# A nanobody at the strands and helix of toluene monooxygenase

This site on bacterial toluene monooxygenase poses a mixed chemical problem. Its strands and a neighbouring helix set apolar side chains among charges and polar groups, and a binder must cover the former while replacing the hydrogen bonds that water offers the latter. Every structure and binding outcome here is computed, with no experimental measurement behind it.

Target sequence: MMSEEVAGVYDRVGPVLQAGTVTNAIIAAIKDLNKDVMVVDRGAYVRVLVPQCCVVTRSAIEKHLGRPFRFPGELETVMSAFKGSLQLNQEDAAWRFAVRTRKSG

Starting nanobody: QVQLVESGGGLVQAGGSLRLSCAASGISFRSYTVAWYRQDPGKQRALVARIMSSGHTYYDDSVKGRFTISRDNAKNTVHLQMNSLKPEDTAVYYCNALNVDYFESYWGQGTQVTVSS

Structure prediction before any mutation:
Amino acid sequence: MMSEEVAGVYDRVGPVLQAGTVTNAIIAAIKDLNKDVMVVDRGAYVRVLVPQCCVVTRSAIEKHLGRPFRFPGELETVMSAFKGSLQLNQEDAAWRFAVRTRKSG
Amino acid sequence: QVQLVESGGGLVQAGGSLRLSCAASGISFRSYTVAWYRQDPGKQRALVARIMSSGHTYYDDSVKGRFTISRDNAKNTVHLQMNSLKPEDTAVYYCNALNVDYFESYWGQGTQVTVSS
Repeated sequence: MMSEEVAGVYDRVGPVLQAGTVTNAIIAAIKDLNKDVMVVDRGAYVRVLVPQCCVVTRSAIEKHLGRPFRFPGELETVMSAFKGSLQLNQEDAAWRFAVRTRKSG
Repeated sequence: QVQLVESGGGLVQAGGSLRLSCAASGISFRSYTVAWYRQDPGKQRALVARIMSSGHTYYDDSVKGRFTISRDNAKNTVHLQMNSLKPEDTAVYYCNALNVDYFESYWGQGTQVTVSS
């Protein structure tokens, strides 16, 4: 059985976002709503990782952006990739770990 | 080494269709986000459509309902089906593949699409 620490390393989830003003608001919203947020800035792209589950809401993004935010469309425009299983609706997004592995054969 | 090769471009009349293909060697598309970009002279490349390794897709508003991106991991290819083409769709189209773990991307050399009135 893997230790809890090792499982924690494999269980980080979240989006890869194109750098820019919208992304800055999304990152701020993620920091408001999640614990232990890791941000890896690679210039043109920013990877955001949260243990187990990363969540963000339209309202949290709008708080930081200072304008209405078209959710999920504007999120999808800047999200180049993600880690985990994405659940997405008109009000929030969640990236989750521990979804079962793909069936073999 | 890694190569992305686009094909399927050409000259077509307005209202017509083209199917662009992007074939990869040196990498397996299975783990990549693959996208089609277009470039007009003197402008930066603009995102047209994206398909993630998960199968999630995105389309620019100008092409929704007309273009469809798809992936065939077994053949290591990604396609852009372009229907109801308009003269404003004229551009060079590029395939891009992004490795989400290393933030490395690869570009093809592009394929010209020309839509005449």

Numbering runs sequentially along each chain, without an antibody scheme. Mutated positions belong to the nanobody, and each design is compared with the baseline, the best design so far.

## S to M at position 54, Y to F at position 58

In CDR2, S54 rests against target F82, while Y58 packs on helix residues E76 and T77 and hydrogen-bonds to T77. If these mutations go ahead, the baseline is predicted to be outperformed. Both are kept. M54 finds no steady partner and F58 retains only the packing, so the hydroxyl seems dispensable, though the contacts do not explain the gain.

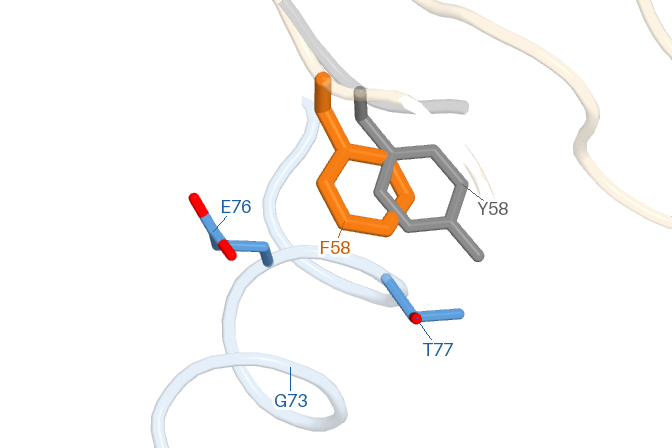
Y to F at position 58, with the old side chain gray, the new one orange, and target G73, E76 and T77 blue. Here and below, any dashes link polar atoms that lie close in one sampled model; the text follows the consensus of the predictions, so the two can differ.

## M to F at position 52, F to Y at position 103

M52 lies across target S80, A81 and F82, and F103 in CDR3 leans on target R42. The variant complex is predicted to bind less tightly than the baseline, which stands. No reliable pose emerges, leaving the setback from these modest changes unexplained.

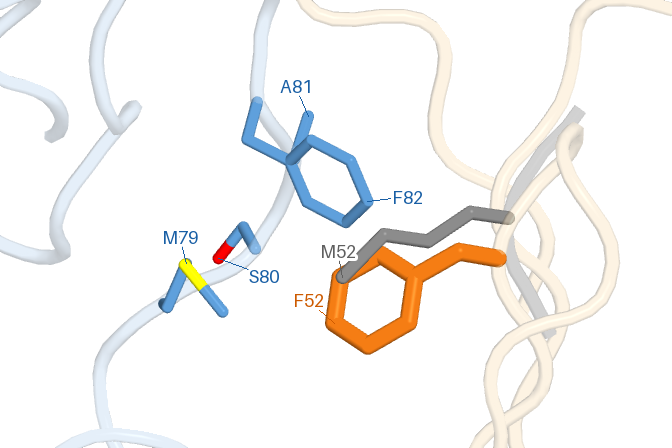
M to F at position 52, beside target M79, S80, A81 and F82.

## T to R at position 33, Y to R at position 102

T33 in CDR1 hydrogen-bonds to the backbone of target S80; Y102 has no steady contact. Applied to the baseline, the pair disfavors predicted binding and is dropped. The placement becomes uncertain, perhaps because a long arginine cannot reproduce threonine's short-range bond.

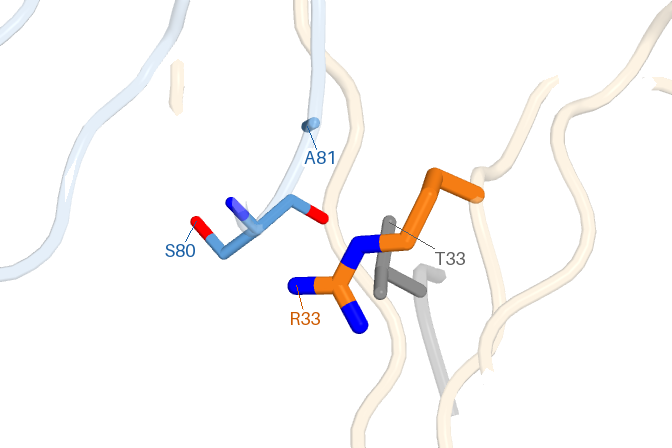
T to R at position 33, near target S80 and A81.

## R to H at position 50, H to K at position 56

R50 hydrogen-bonds to the backbone of target E76 and M79 and packs on S80, while H56 touches target F82. With these mutations, the baseline is expected to remain by far the better binder. The variant has no dependable pose. Histidine probably lacks the reach to bridge those backbone groups, and lysine gives up a ring.

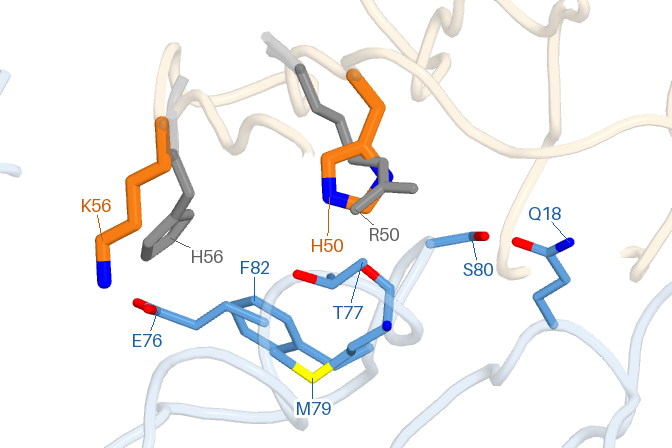
R to H at position 50 and H to K at position 56, near target E76, M79, S80 and F82.

## T to V at position 33, V to Y at position 100

T33 bonds to the backbone of target S80. V100 packs on target V16 and A81, and its backbone bonds to target R47. The modelled complex binds far less tightly, so the baseline stays. Its geometry is unresolved, but valine lacks threonine's hydroxyl, and tyrosine may overfill the space at 100.

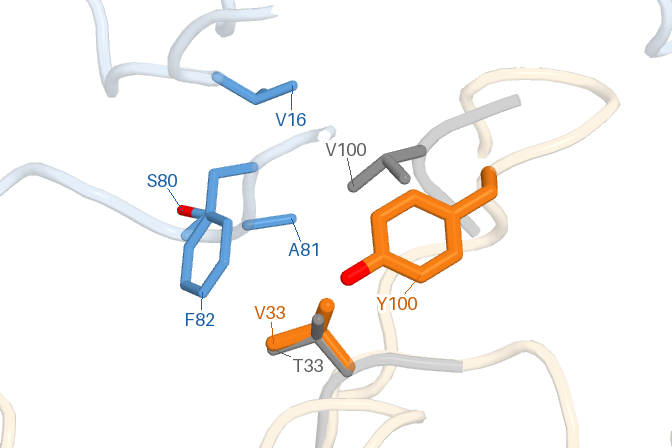
T to V at position 33 and V to Y at position 100, laid onto the earlier pose near target V16, S80 and A81.

## R to G at position 50, Y to G at position 102

R50 links the backbone of target E76 and M79, whereas Y102 has no lasting partner. These mutations strongly disfavor predicted binding and are discarded. No convincing arrangement appears. Glycine removes the arginine's hydrogen-bond donors and may also loosen both loops.

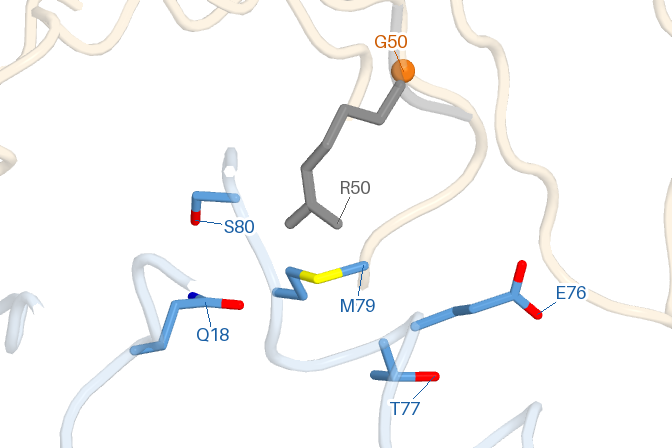
R to G at position 50, laid onto the earlier pose near target E76, M79 and S80.

## D to Q at position 101, Y to N at position 102, F to H at position 103

D101 grazes target R47, Y102 holds no steady contact, and F103 packs on target R42. If all three change, the baseline is predicted to stay far ahead, and it is retained. The variant cannot be placed with confidence. Smaller, more polar residues at 102 and 103 may deprive CDR3 of useful packing surface.

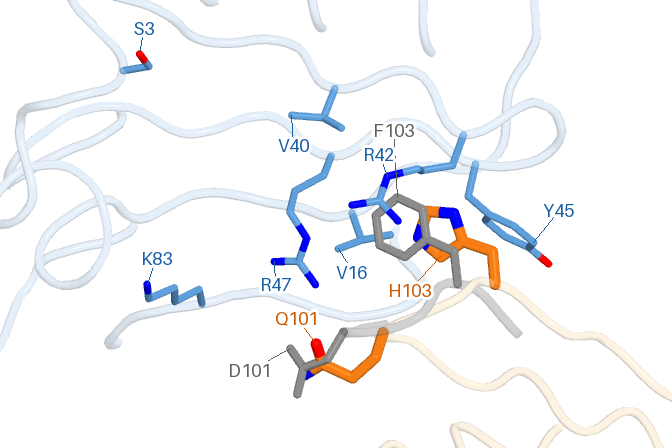
F to H at position 103 and D to Q at position 101, near target V16, R42, Y45 and R47.

## H to G at position 56, F to K at position 103

H56 contacts target F82, and F103 contacts target R42. The variant is computed to bind much less tightly than the baseline and is set aside. Its pose is unclear. Both rings are gone, and lysine plausibly meets repulsion from target R42 and R47.

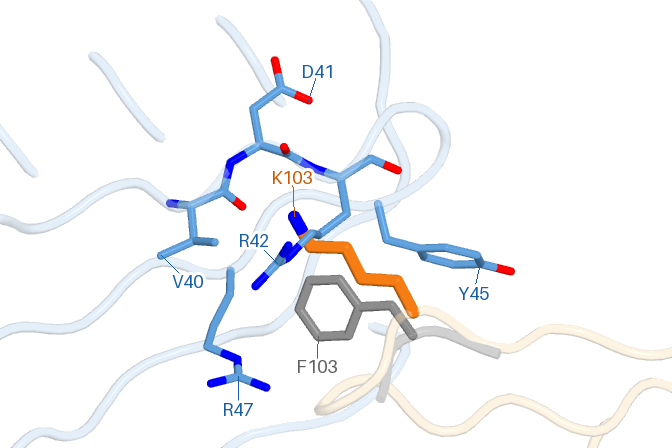
F to K at position 103, laid onto the earlier pose near target R42, Y45 and R47.

## M to T at position 54, L to F at position 98, F to Y at position 103

M54 has no steady partner, L98 packs on target Y45, and F103 on target R42. Together the mutations favor predicted binding and enter the baseline. F98 spans target V16, Y45 and S80, Y103 touches R42 and Y45, and T54 brushes F82. Broader aromatic coverage may outweigh the loss of V100's backbone bond to target R47.

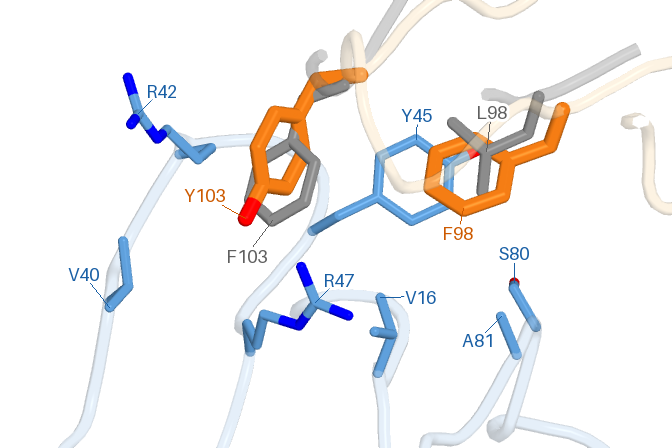
F to Y at position 103 and L to F at position 98, with target V16, R42, Y45 and S80.

## T to H at position 33, R to Q at position 50, F to T at position 58, F to N at position 98

T33 and R50 bond to the target backbone, F58 covers target G73, E76 and T77, and F98 covers V16, Y45 and S80. Against this variant, the baseline is expected to remain much the stronger binder, and it stands. No trustworthy pose results. With bonding and packing disturbed together, no single mutation can be blamed.

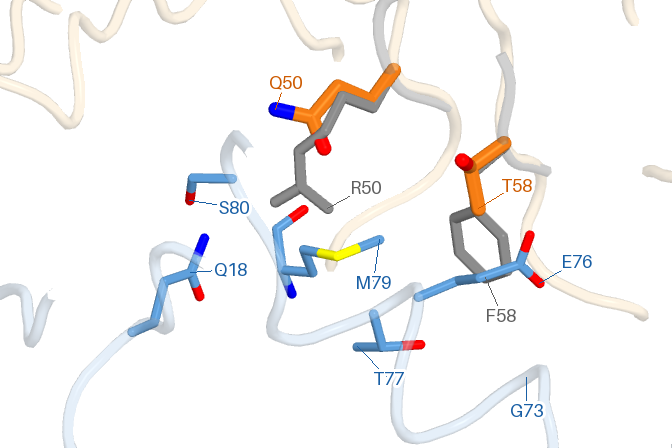
R to Q at position 50 and F to T at position 58, laid onto the earlier pose near target G73, E76, T77 and M79.

## T to I at position 33, T to L at position 54, F to Y at position 58, V to Y at position 100

T33 bonds to target S80, T54 skims F82, F58 lies on the helix, and V100 packs on V16 and A81. The predicted complex is far weaker than the baseline's, and the mutations are dropped. Docking is again uncertain. Losing the hydroxyl at 33 and enlarging 100 are likelier causes than Y58, which the starting design accommodates.

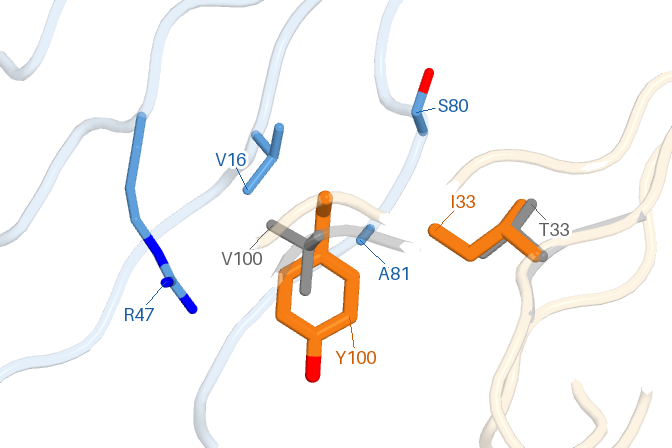
V to Y at position 100 and T to I at position 33, laid onto the earlier pose near target V16, S80 and A81.

## M to F at position 52, H to Y at position 56

M52 covers target M79 through F82, and H56 packs on F82. Applied to the baseline, the pair favors predicted binding and is adopted. F52 keeps the same partners, while Y56 hydrogen-bonds to target E76 and reaches L86 and L88. Tyrosine's blend of ring and hydroxyl probably suits this partly apolar, partly acidic patch. Nearby, T33 gains packing on target S80 as R50 loses it, and F98 adds A81.

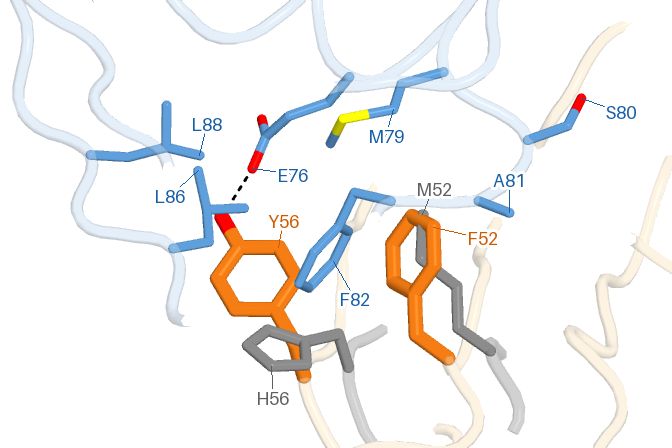
M to F at position 52 and H to Y at position 56, with target E76, F82, L86 and L88.

## E to V at position 104, S to D at position 105

E104 has no stable contact, and S105 hydrogen-bonds to target Y45. If both change, the baseline is predicted to be surpassed, so they carry forward. V104 also lacks a steady partner, but D105 keeps the bond and adds packing on Y45. A carboxylate may be a better partner for that phenol.

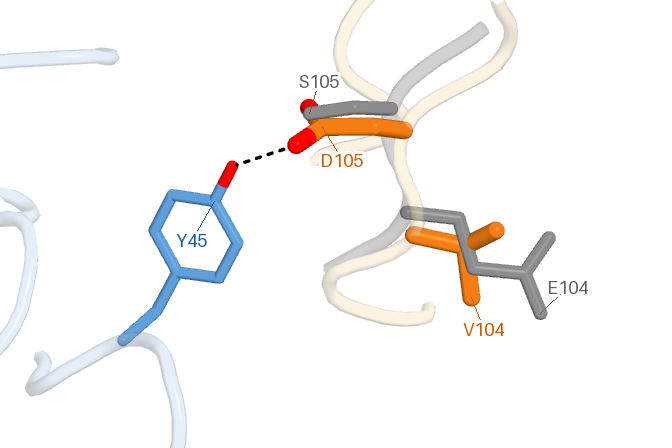
S to D at position 105 and E to V at position 104, with target Y45.

## T to S at position 54, Y to L at position 102, Y to F at position 103, D to E at position 105

T54 grazes target F82, Y102 has no regular partner, Y103 packs on V16, R42, Y45 and R47, and D105 engages Y45. The variant is modelled to bind less tightly, and the baseline holds. The replacements keep the same contacts, and V100 gains target R47, F82 and K83. However, T33 loses target S80 and R50 loses its bond to the T77 backbone, suggesting a costly shift in seating.

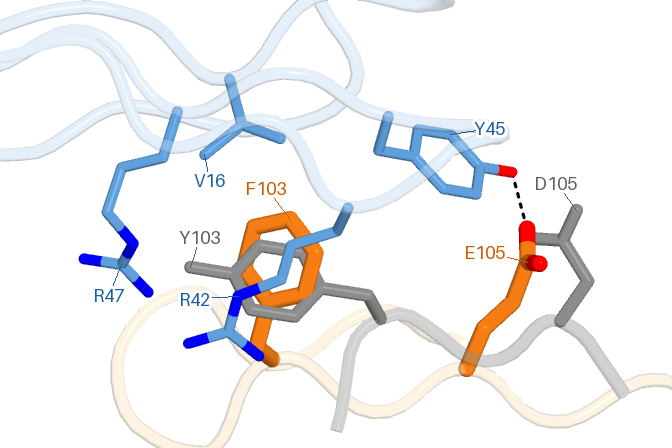
Y to F at position 103 and D to E at position 105, with target V16, R42, Y45 and R47.

## F to Q at position 58, F to W at position 98

F58 covers target G73, E76 and T77, while F98 sits among V16, Y45, S80 and A81. The mutations sharply disfavor predicted binding and are not kept. No credible pose is found. Glutamine removes a flat face from the helix, and tryptophan may be too large at 98.

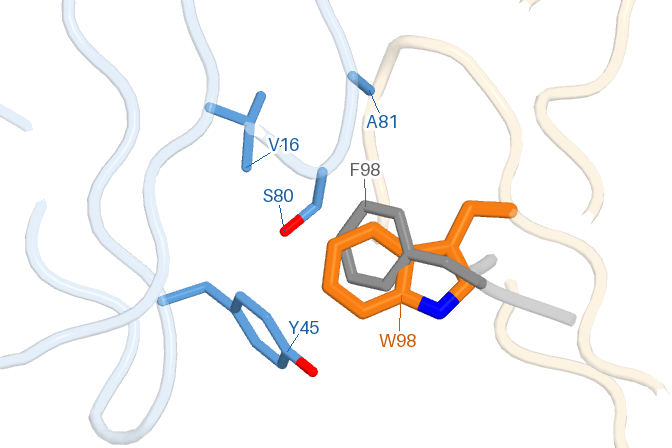
F to W at position 98, among target V16, Y45, S80 and A81.

## T to D at position 54, F to K at position 98, Y to F at position 103, D to V at position 105

T54 lightly touches target F82, F98 and Y103 pack around V16 and Y45, and D105 bonds to Y45. If these mutations are made, the baseline is predicted to remain far superior, so it stays. The binding mode is undefined. Lysine would bring charge into a largely apolar patch, and valine cannot make the side-chain hydrogen bond.

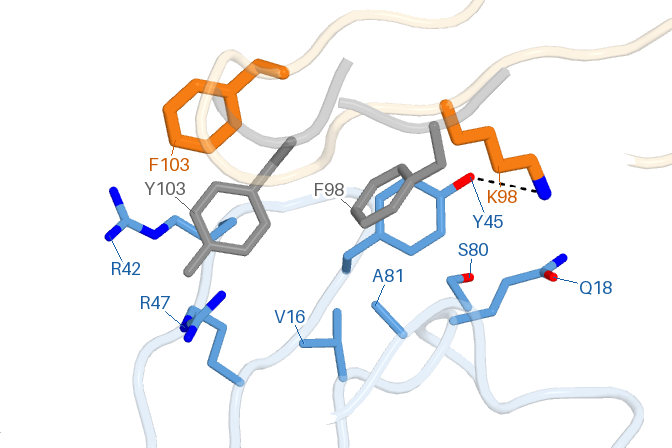
F to K at position 98 and Y to F at position 103, near target V16, R42, Y45 and S80.

## R to S at position 30, F to M at position 52, F to H at position 58, Y to L at position 102

R30 and Y102 lack steady contacts, F52 covers target M79 through F82, and F58 packs on the helix. The variant complex is predicted to bind more tightly and becomes the baseline. S30 and L102 remain without steady partners, and M52 keeps the same ones. H58 packs on target G73 and E76 and hydrogen-bonds to E76 and T77. This polar ring may offset lost packing by T33, Y56 and F98 on target S80, L88 and A81, respectively.

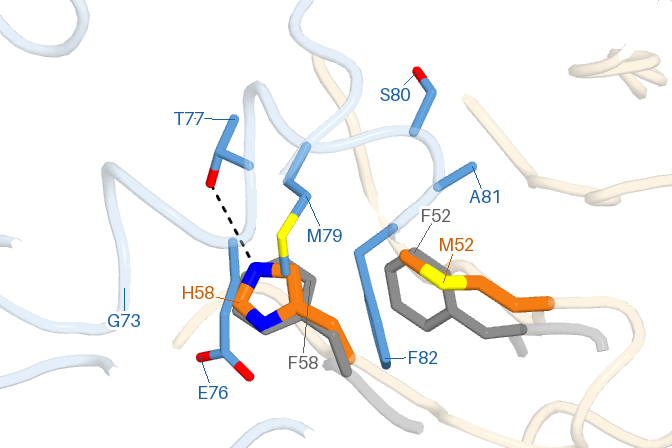
F to M at position 52 and F to H at position 58, with target G73, E76, T77 and M79 through F82.

## The resulting nanobody

This last design is the best overall, with a confidently modelled interface and far better predicted binding than the start.

Final sequence: QVQLVESGGGLVQAGGSLRLSCAASGISFSSYTVAWYRQDPGKQRALVARIMSTGYTHYDDSVKGRFTISRDNAKNTVHLQMNSLKPEDTAVYYCNAFNVDLYVDYWGQGTQVTVSS

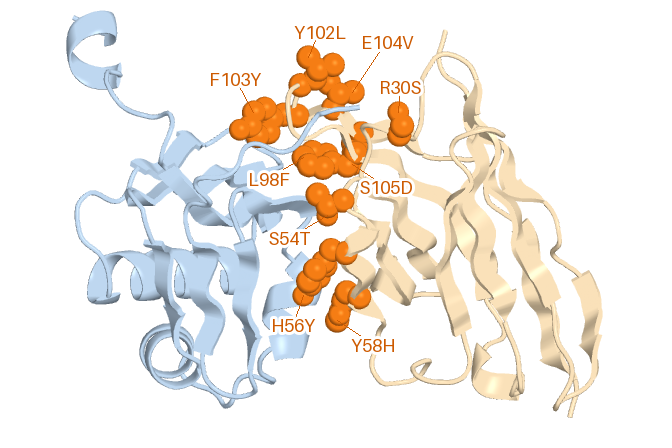
The final complex, with the target pale blue, the nanobody pale orange, and side chains that differ from the start as orange spheres.

## What this target wants

The predictions favor T33 and R50 as anchors to the target backbone at E76, T77, M79 and S80. Every design replacing either fares worse, although always with other mutations present. Framework residues add support: Y37 hydrogen-bonds to target Q18, L47 packs on T77, and D61 forms a salt bridge with R70.

Around these anchors, the predictions favor methionine or phenylalanine at 52 over target A81 and F82, and polar rings, Y56 and H58, beside target E76. In CDR3 they favor F98 and compact V100 against target V16, an aromatic residue at 103 against R42 and R47, and D105 bonded to Y45.

Designs fare poorly in the models when they lose the ring at 56 or 58, put tyrosine at 100, place a polar or oversized residue at 98, or bring lysine to 103. Those combinations are the ones to avoid.